Interviewer: The target is a DinB superfamily protein from Chitinophagaceae, and the sequence shown may be only one domain of it. The binder is a 90-residue minibinder. Here are both chains before any mutation.

Target: MKPDVFTTILVRDLNKLKAELNAYFNESSIWQVLPGTTNSAGNLALHLVGNLNHYIGHVLGKSGYQRQRDKEFSLKDVPRKEIILAIDYTADLVKRVMDELSEADLEQPFPEKYGDEIVLTGYFLVHLCSHAAYHIGQVNYHRRLLHYIPA

Starting binder: SKNMTAEELIKQIKEIIAFIAEKTAKGEISEFLARQAGYFGKNLIKRIKAAGEVTPEIRELARVFKRELRKAAKKMKNKKVARELLRLVK

Predicted structure:
């Protein structure tokens, strides 16, 4: 498996996240927490940015990024344009780091545990793709529900 | 994926510098935005320096980027974020 497959998937999905955020009729709706849920779409987007900057940027790319996971879920009303720019910066990071990886690097243990287990870097990257798609699905539904039931 | 040319990298760092400077001057630079732009700009400078000869233009762009990020750091109420930004410009 070549590392550029992860670039293809993650950049495509990050572009989808941008499209979802831009599709909100009211920017403030991005920050609403729907009944029966715990997170706004805004916080999910910040979380994906922080998650990818940590694992791809800091762990694999040695970027020096210092994750503030609590802030991913506690910040409010970050301007949509700032989130869009951060997603673009994250997509560039993904491209750069994947270009620097070899197929052999994917067969090495990932430096941080996945749950209670050490997994290969390639496996962990599949998890990151799955995790991003999962949260982008949540954003899509959050938007659709708000558009059906106006704020 | 293709590596960016030095010309493309220089264009991007100029855009980031202008963006940070504008937002800082308007008082519109959030801790979130400053962190994201800071890491991106540092990465661009690193890539420019790795791509070939470090010209006086490239050294000046790096100097200006660091200056604008320091200005943004001074506007941060969160001391942890301010320290993080200052670390990026060392």
């Amino acid at each position: 498996m070549k590392p550029d497959v992860f670039t293809t998937i993650l950049v495509r999905d990050l572009n989808k996240l941008k499209a979802e955020l831009n599709a909100y009729f009211n920017e403030s709706s991005i920050w609403q927490v729907l009944p029966g849920t715990t997170n706004s779409a805004g916080n999910l987007a910040l979380h994906l940015v922080g998650n990818l900057n940590h694992y791809i940027g800091h762990v694999l790319g040695k970027s020096g990024y210092q994750r503030q996971r609590d802030k991913e879920f506690s910040l409010k009303d970050v301007p949509r344009k700032e989130i869009i720019l951060a997603i673009d910066y994250t997509a560039d990071l993904v491209k750069r780091v994947m270009d620097e990886l070899s197929e052999a690097d994917l067969e090495q243990p990932f430096p941080e545990k996945y749950g209670d287990e050490i997994v290969l870097t390639g496996y962990f990257l599949v998890h990151l793709c799955s995790h991003a798609a999962y949260h982008i699905g949540q954003v899509n539904y959050h938007r659709r529900l708000l558009h059906y039931i106006p704020a | 994926s293709k590596n960016m040319t030095a010309e493309e990298l220089i264009k991007q760092i100029k855009e980031i510098i202008a963006f940070i400077a504008e937002k800082t001057a308007k008082g519109e630079i959030s801790e979130f935005l400053a962190r994201q732009a800071g890491y991106f700009g540092k990465n661009l400078i690193k890539r420019i320096k790795a791509a070939g000869e470090v010209t006086p233009e490239i050294r000046e762009l790096a100097r200006v980027f660091k200056r604008e990020l320091r200005k943004a750091a001074k506007k941060m109420k969160n001391k942890k974020v301010a320290r993080e930004l200052l670390r990026l410009v060392k």

How does the starting design sit?

Designer: Mostly through its second helix, which lies over a helical patch of the target with a loop at one edge. The binder's F32 is the greasy center, against target L46, V78, E82 and A86. Nearby, binder F40 rests on target Y89 and D92, while binder I16 and F19 in helix 1 reach target Y89 and L85. At the loop edge, binder R35 and Y39 meet target residues 64 to 68, joined by R87 from helix 4. Binder R47 forms a salt bridge with target D92. All of this, structures and binding effects alike, is computed rather than measured; it is plausible, but it remains prediction.

Interviewer: Step 1 is E31→D. What does the glutamate do first?

Designer: The binder's E31 is in helix 2, only grazing target Q68, K71 and L75. With aspartate there, computed binding goes down sharply, and the starting design remains the running best. The model no longer settles on a placement it trusts, so there are no new contacts to read. Aspartate keeps the negative charge but is shorter, so lost reach toward the target's lysine is a likely reason.

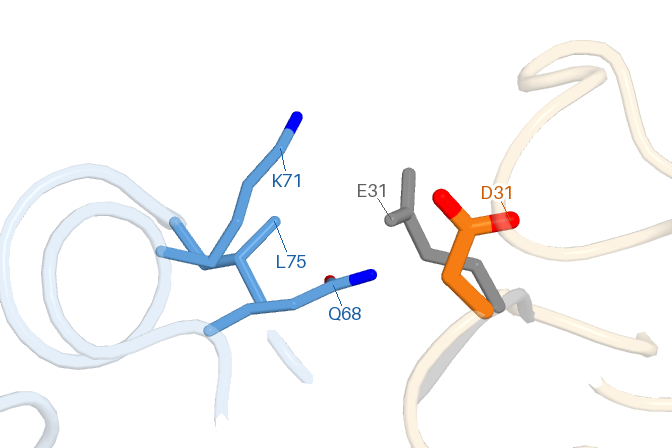
Close-up of E31→D, laid onto the earlier design's pose, with the old side chain gray, the new one orange and target residues Q68, K71 and L75 blue. In every panel, a dashed line is a polar contact in that particular model; the description keeps to bonds found in a majority of the models.

Interviewer: Step 2 moves along the same helix, with F40→Q.

Designer: F40 lies against the target's Y89 and D92. Its replacement by glutamine sends computed binding down by a large margin, so F40 stays. Again the model finds no reliable placement. Glutamine is polar and has no aromatic ring, which probably makes it a poor substitute beside the target's tyrosine.

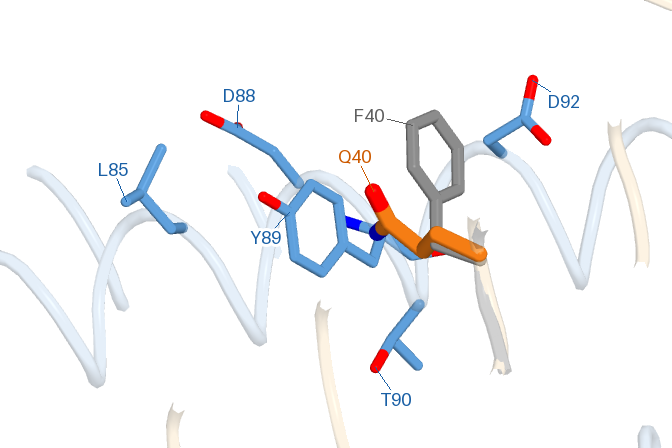
Close-up of F40→Q, laid onto the earlier design's pose, with target residues L85, D88, Y89, T90 and D92.

Interviewer: Step 3 goes to helix 4, R87→K. What is at stake there?

Designer: A hydrogen bond from the binder's R87 to target Q66. Computed binding stays about level with lysine in its place, and the running best keeps its arginine. K87 makes only slight contact with Q66. The positive charge is preserved, and the hydrogen bond seems to count for little in the prediction.

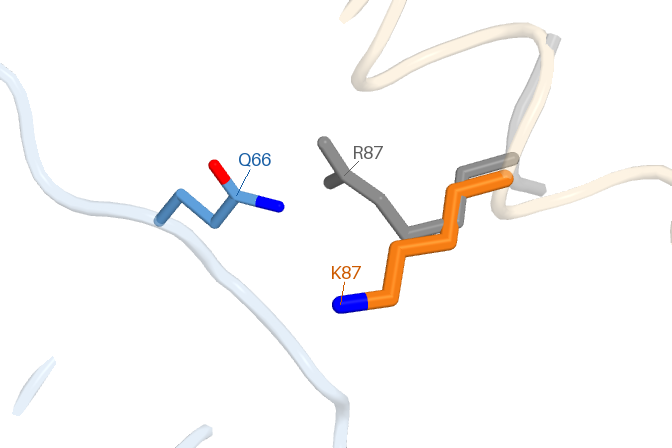
Close-up of R87→K beside target residue Q66.

Interviewer: In step 4 the mutation is R35→Q. What does that arginine hold?

Designer: It lies along the target's Y65 and Q68 and hydrogen-bonds to the backbone of Q66. Once glutamine replaces it, computed binding goes up, a clear gain though not a huge one. The mutation is carried forward, and the running best now has Q35. The new side chain still touches Y65 and keeps the bond to the Q66 backbone, but gives up Q68. Elsewhere, binder Q36 now reaches target V49 and hydrogen-bonds to N53, while Y39 touches S63 but loses its own bond to the Q66 backbone. A shorter, uncharged side chain may simply fit this loop more easily.

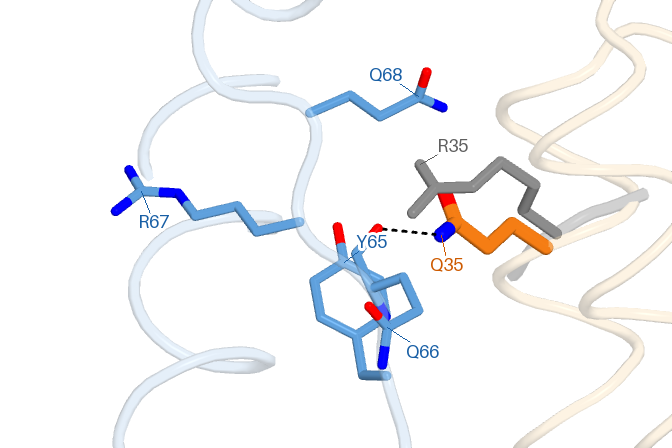
Close-up of R35→Q with target residues Y65, Q66, R67 and Q68.

Interviewer: Step 5 is E84→K, back on helix 4.

Designer: The binder's E84 rests on target Q66 and hydrogen-bonds to its backbone. Reversing the charge makes computed binding drop steeply, so the glutamate is retained. No dependable placement emerges for the lysine version. The likeliest explanation is the loss of the acidic group that makes that bond.

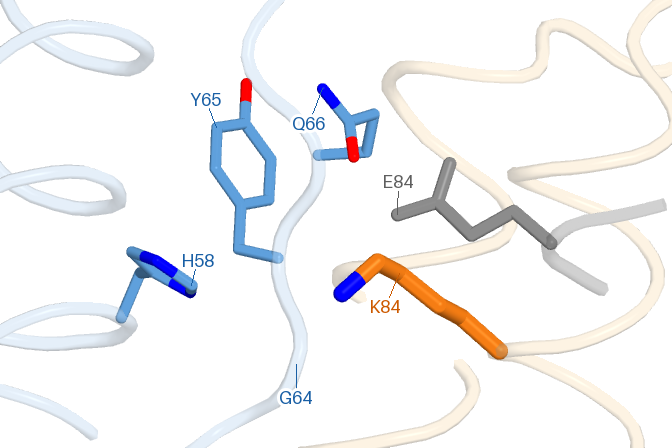
Close-up of E84→K with target residues H58, G64, Y65 and Q66.

Interviewer: And step 6, N78→R, in the loop just before that helix?

Designer: N78 hydrogen-bonds to the target's Q68. With arginine, computed binding goes down, and by a lot; N78 stays in the running best. The new side chain ends up near target K71, positive beside positive. The binder's E31 loses its salt bridge with that same lysine, and Q35 loses its contacts with Y65 and the Q66 backbone, though Y39 regains a bond to that backbone. Charge repulsion at K71 is a reasonable suspect.

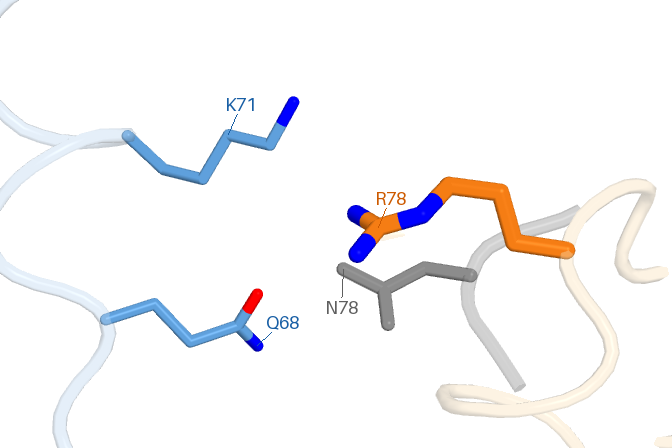
Close-up of N78→R with target residues Q68 and K71.

Interviewer: Step 7 puts a large residue where a small one sits: A37→R.

Designer: A37 is in the middle of helix 2 and has only light contact with target Y89. Arginine there brings a severe fall in computed binding, and the alanine remains. The model offers no placement worth trusting. Arginine is both much bulkier and charged, and this step alone can't say which matters more.

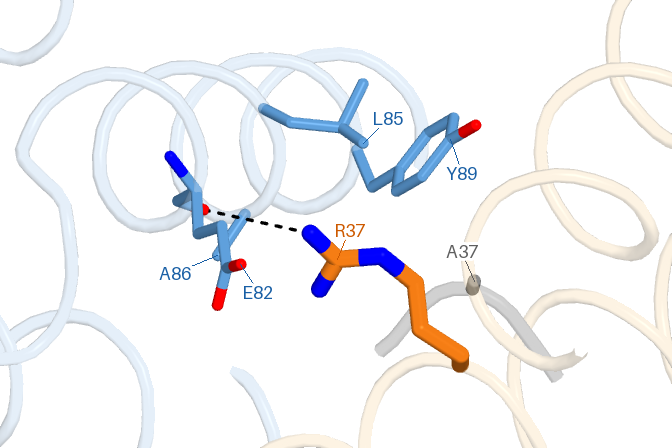
Close-up of A37→R with target residues E82, L85, A86 and Y89.

Interviewer: Step 8 tries the same position with a greasy ring, A37→F.

Designer: The starting point is the same, an alanine that just brushes the target's Y89. Phenylalanine fares no better than arginine did: computed binding goes down heavily, and A37 stays. Here too the placement is unreliable. Since a charged and an uncharged side chain both fail, sheer size is the more likely problem.

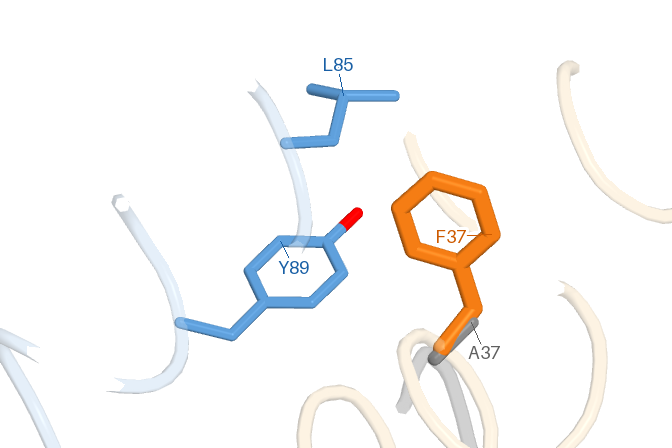
Close-up of A37→F, laid onto the earlier design's pose, with target residues L85 and Y89.

Interviewer: Step 9 is K23→N, near the end of helix 1.

Designer: K23 has a slight contact with the target's E82. The change to asparagine takes computed binding down a long way, so the lysine is kept. N23 has no lasting contact with the target. Losing a positive charge near an acidic residue may contribute, but so light a contact doesn't really account for so large a drop.

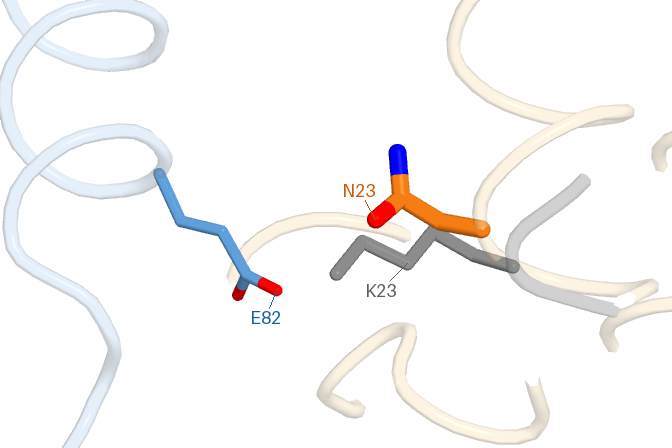
Close-up of K23→N beside target residue E82.

Interviewer: Step 10 brings a lysine close to that same glutamate, with S30→K.

Designer: S30, in the loop between helices 1 and 2, hydrogen-bonds to target E82. Swapping in lysine causes a large decline in computed binding, and S30 remains. The model has no confident view of where the complex sits. Opposite charges should attract here, so charge doesn't explain the result, and the contacts leave the cause open.

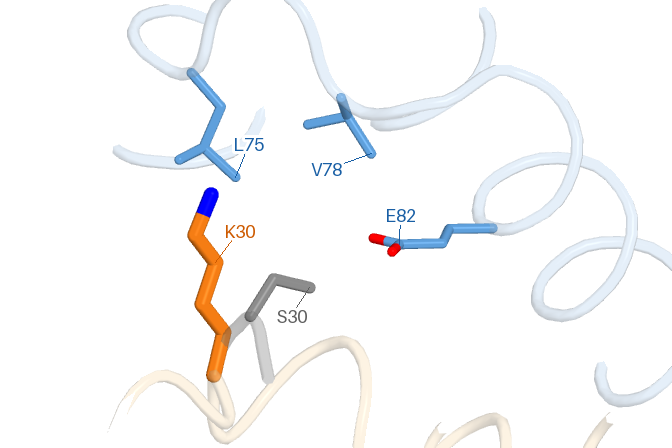
Close-up of S30→K with target residues L75, V78 and E82.

Interviewer: Step 11 returns to position 31, this time E31→M.

Designer: In the running best, E31 makes a salt bridge with target K71. Methionine costs the design a great deal of computed binding, so the glutamate survives again. M31 rests against target Q68 instead. Other contacts shuffle: binder K23 pairs with E82, L33 reaches A86 and Y39 reaches L93, while S30 loses E82, Q36 loses V49 and Y39 loses its bond to the G64 backbone. Methionine is long enough but has no charge to offer K71, which is probably the main cost.

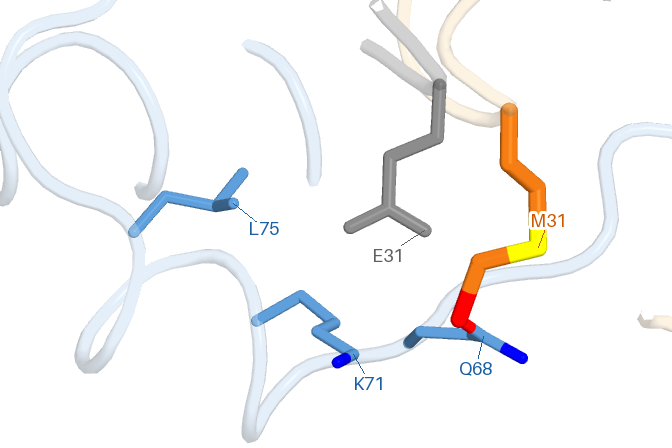
Close-up of E31→M with target residues Q68, K71 and L75.

Interviewer: Step 12 is F19→Y, a single added hydroxyl on helix 1.

Designer: F19 lies against the target's L85. With tyrosine, computed binding goes up strongly, and the mutation is carried forward, so the running best now has both Q35 and Y19. The tyrosine sits on target K81 and E82 instead, with a hydrogen bond to E82. Farther off, binder N3 bonds to K95, E31 touches L75 and F32 touches I83. The hydroxyl plausibly helps because it gives the ring a polar partner in E82.

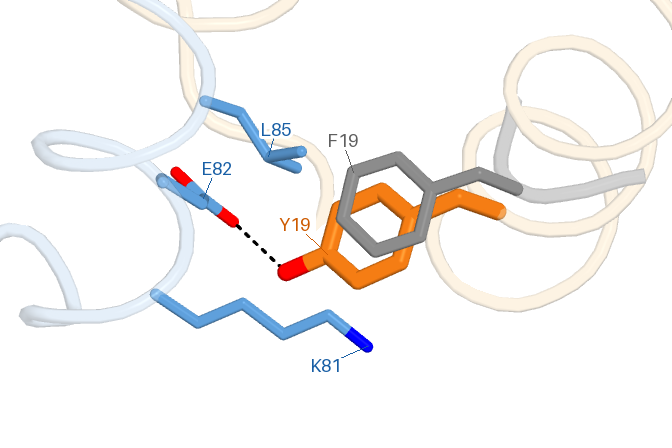
Close-up of F19→Y with target residues K81, E82 and L85.

Interviewer: Step 13 is K80→R. What does K80 touch?

Designer: It lies against the target's Q68 from helix 4. Computed binding barely moves when arginine takes over, and K80 stays in the running best. R80 still rests on Q68. The binder's S1 and N3 lose their contacts with target K95, apparently at little cost. Two long, positive side chains seem interchangeable here.

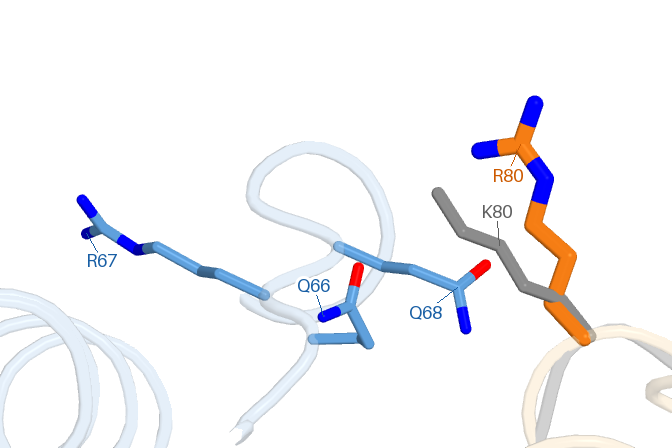
Close-up of K80→R with target residues Q66, R67 and Q68.

Interviewer: Step 14 is a subtle one, L33→I.

Designer: L33 sits against target E82 and L85. Isoleucine leaves computed binding essentially unchanged, and the running best keeps its leucine. I33 touches the same two residues, and only the N3 bond to K95 disappears. The two side chains are similar in size and greasiness, which fits the even result.

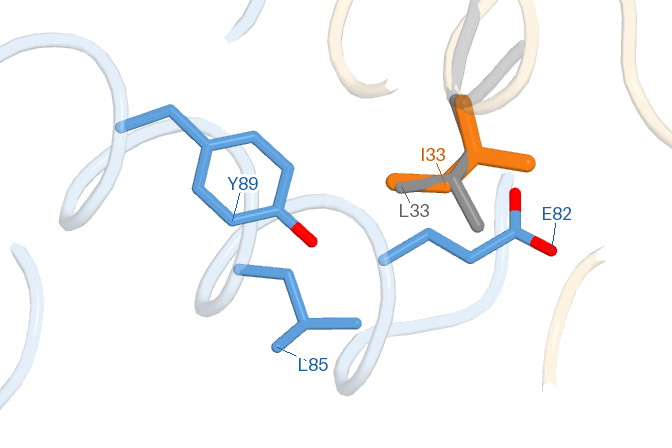
Close-up of L33→I with target residues E82, L85 and Y89.

Interviewer: Step 15 goes back to position 80 with K80→H.

Designer: The lysine is still resting on target Q68. Histidine gives no real change in computed binding, and K80 stays. H80 only skims Q68. That suggests the contact contributes little, whichever side chain makes it.

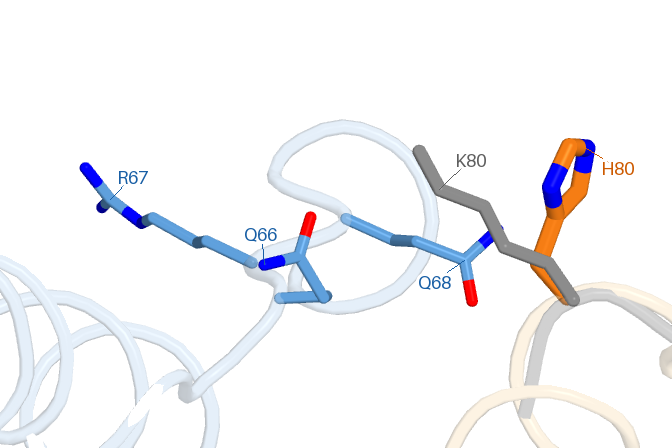
Close-up of K80→H with target residues Q66, R67 and Q68.

Interviewer: Step 16 offers position 84 a ring, E84→Y.

Designer: E84 holds the backbone of target Q66 and rests on that residue. Tyrosine pushes computed binding far down, so E84 is kept. Y84 does find partners, lying on S63 and G64 and bonding to the S63 backbone. The binder's K23 also pairs with E82, and L33 gains A86 and Y89, but S1 and N3 lose K95 and Y19 loses K81. Like the lysine tried earlier, tyrosine lacks the acidic group, and its new contacts don't seem to compensate.

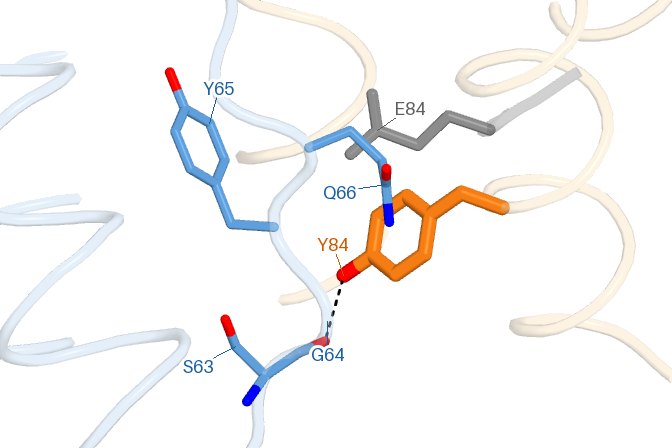
Close-up of E84→Y with target residues S63, G64, Y65 and Q66.

Interviewer: Step 17 is F32→L, at the center of the interface.

Designer: F32 now touches target L46, V49, V78, I83 and A86. Trimming it to leucine makes computed binding fall dramatically, and the phenylalanine remains. L32 reaches only V49 and Y65. Binder Y19 slips back onto L85, losing K81 and its bond to E82, and N3 loses K95; E31 gains a bond to Q68 and L33 gains A86. Leucine is greasy too, but smaller and without a ring, so it probably fills the pocket less well.

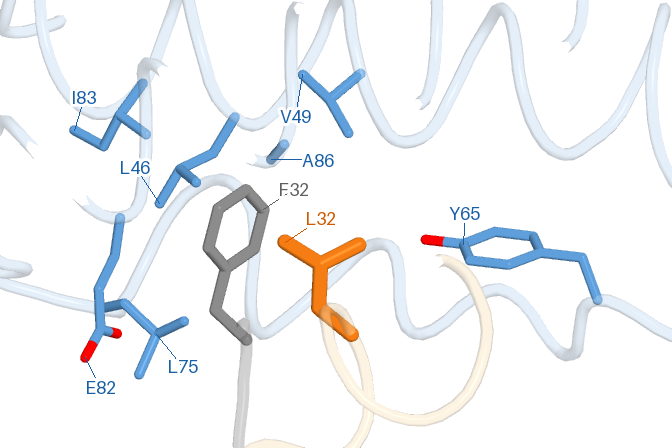
Close-up of F32→L with target residues L46, V49, Y65, L75, E82, I83 and A86.

Interviewer: Step 18 is Q36→Y, also on helix 2.

Designer: Q36 touches target V49 and A86 and hydrogen-bonds to N53. With tyrosine, computed binding goes down by a wide margin, and Q36 stays. Y36 holds no steady contact, and the whole binder shifts. I16 loses Y89, S1 and N3 lose K95, and Y19 moves to L85, while M4 gains D92 and F32 gains L75. Tyrosine is probably too bulky for this spot.

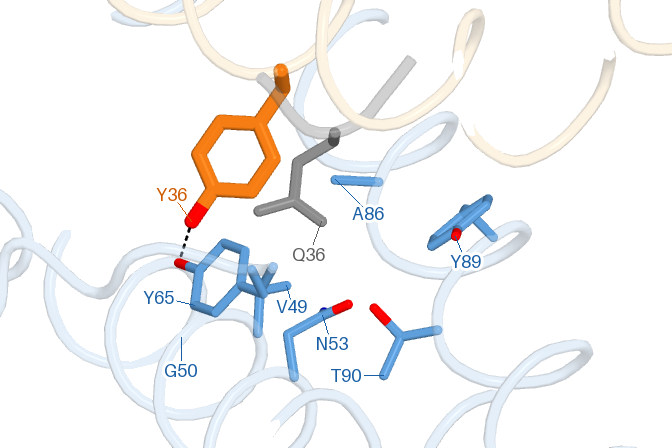
Close-up of Q36→Y with target residues V49, G50, N53, Y65, A86, Y89 and T90.

Interviewer: With every step told, which design is the overall best?

Designer: The one from step 12, carrying R35→Q/F19→Y. Its computed binding is far above the start's, and its predicted interface is confident.

Final binder: SKNMTAEELIKQIKEIIAYIAEKTAKGEISEFLAQQAGYFGKNLIKRIKAAGEVTPEIRELARVFKRELRKAAKKMKNKKVARELLRLVK

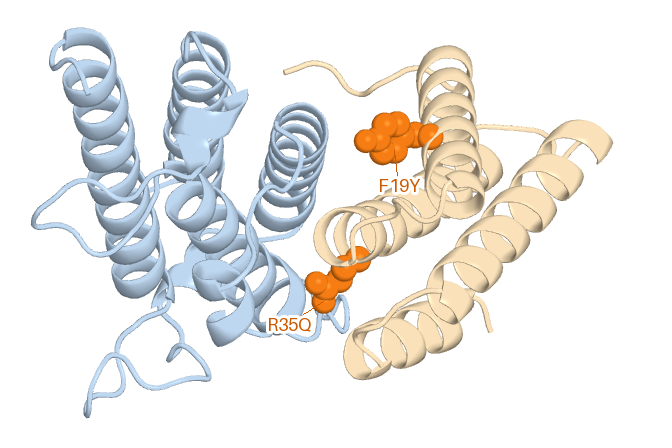
The whole final complex, target pale blue and binder pale orange, with the side chains that differ from the start, at positions 19 and 35, as orange spheres.

Interviewer: So what does this target want from a binder?

Designer: The predictions favor a helix with a greasy, aromatic core and well-placed polar groups around it. Position 32 wants a full phenylalanine over target L46, V49, V78, I83 and A86; leucine falls short. Position 40 favors phenylalanine over glutamine beside Y89. Position 33 accepts leucine or isoleucine.

Around that core, position 19 favors tyrosine, which can both lie on E82 and bond to it. Position 31 needs glutamate's charge and length together, facing K71, since aspartate and methionine each keep only one of those. Position 84 wants glutamate at Q66, not lysine or tyrosine. Glutamine suits position 35 better than arginine, and at position 36 it is preferred to tyrosine.

Interviewer: And what should a designer avoid?

Designer: Bulk at position 37, where alanine outdoes both arginine and phenylalanine, and positive charge near K71, as arginine at position 78 suggests. Serine at 30 and lysine at 23 are also best left alone, though the reasons there are unclear. Positions 80 and 87 look forgiving: 80 takes lysine, arginine or histidine, and 87 takes arginine or lysine, though 87 was tried only in the starting design. Binder I16, Y39, N43 and R47 also make predicted contacts, but no step mutates them, so their importance remains open.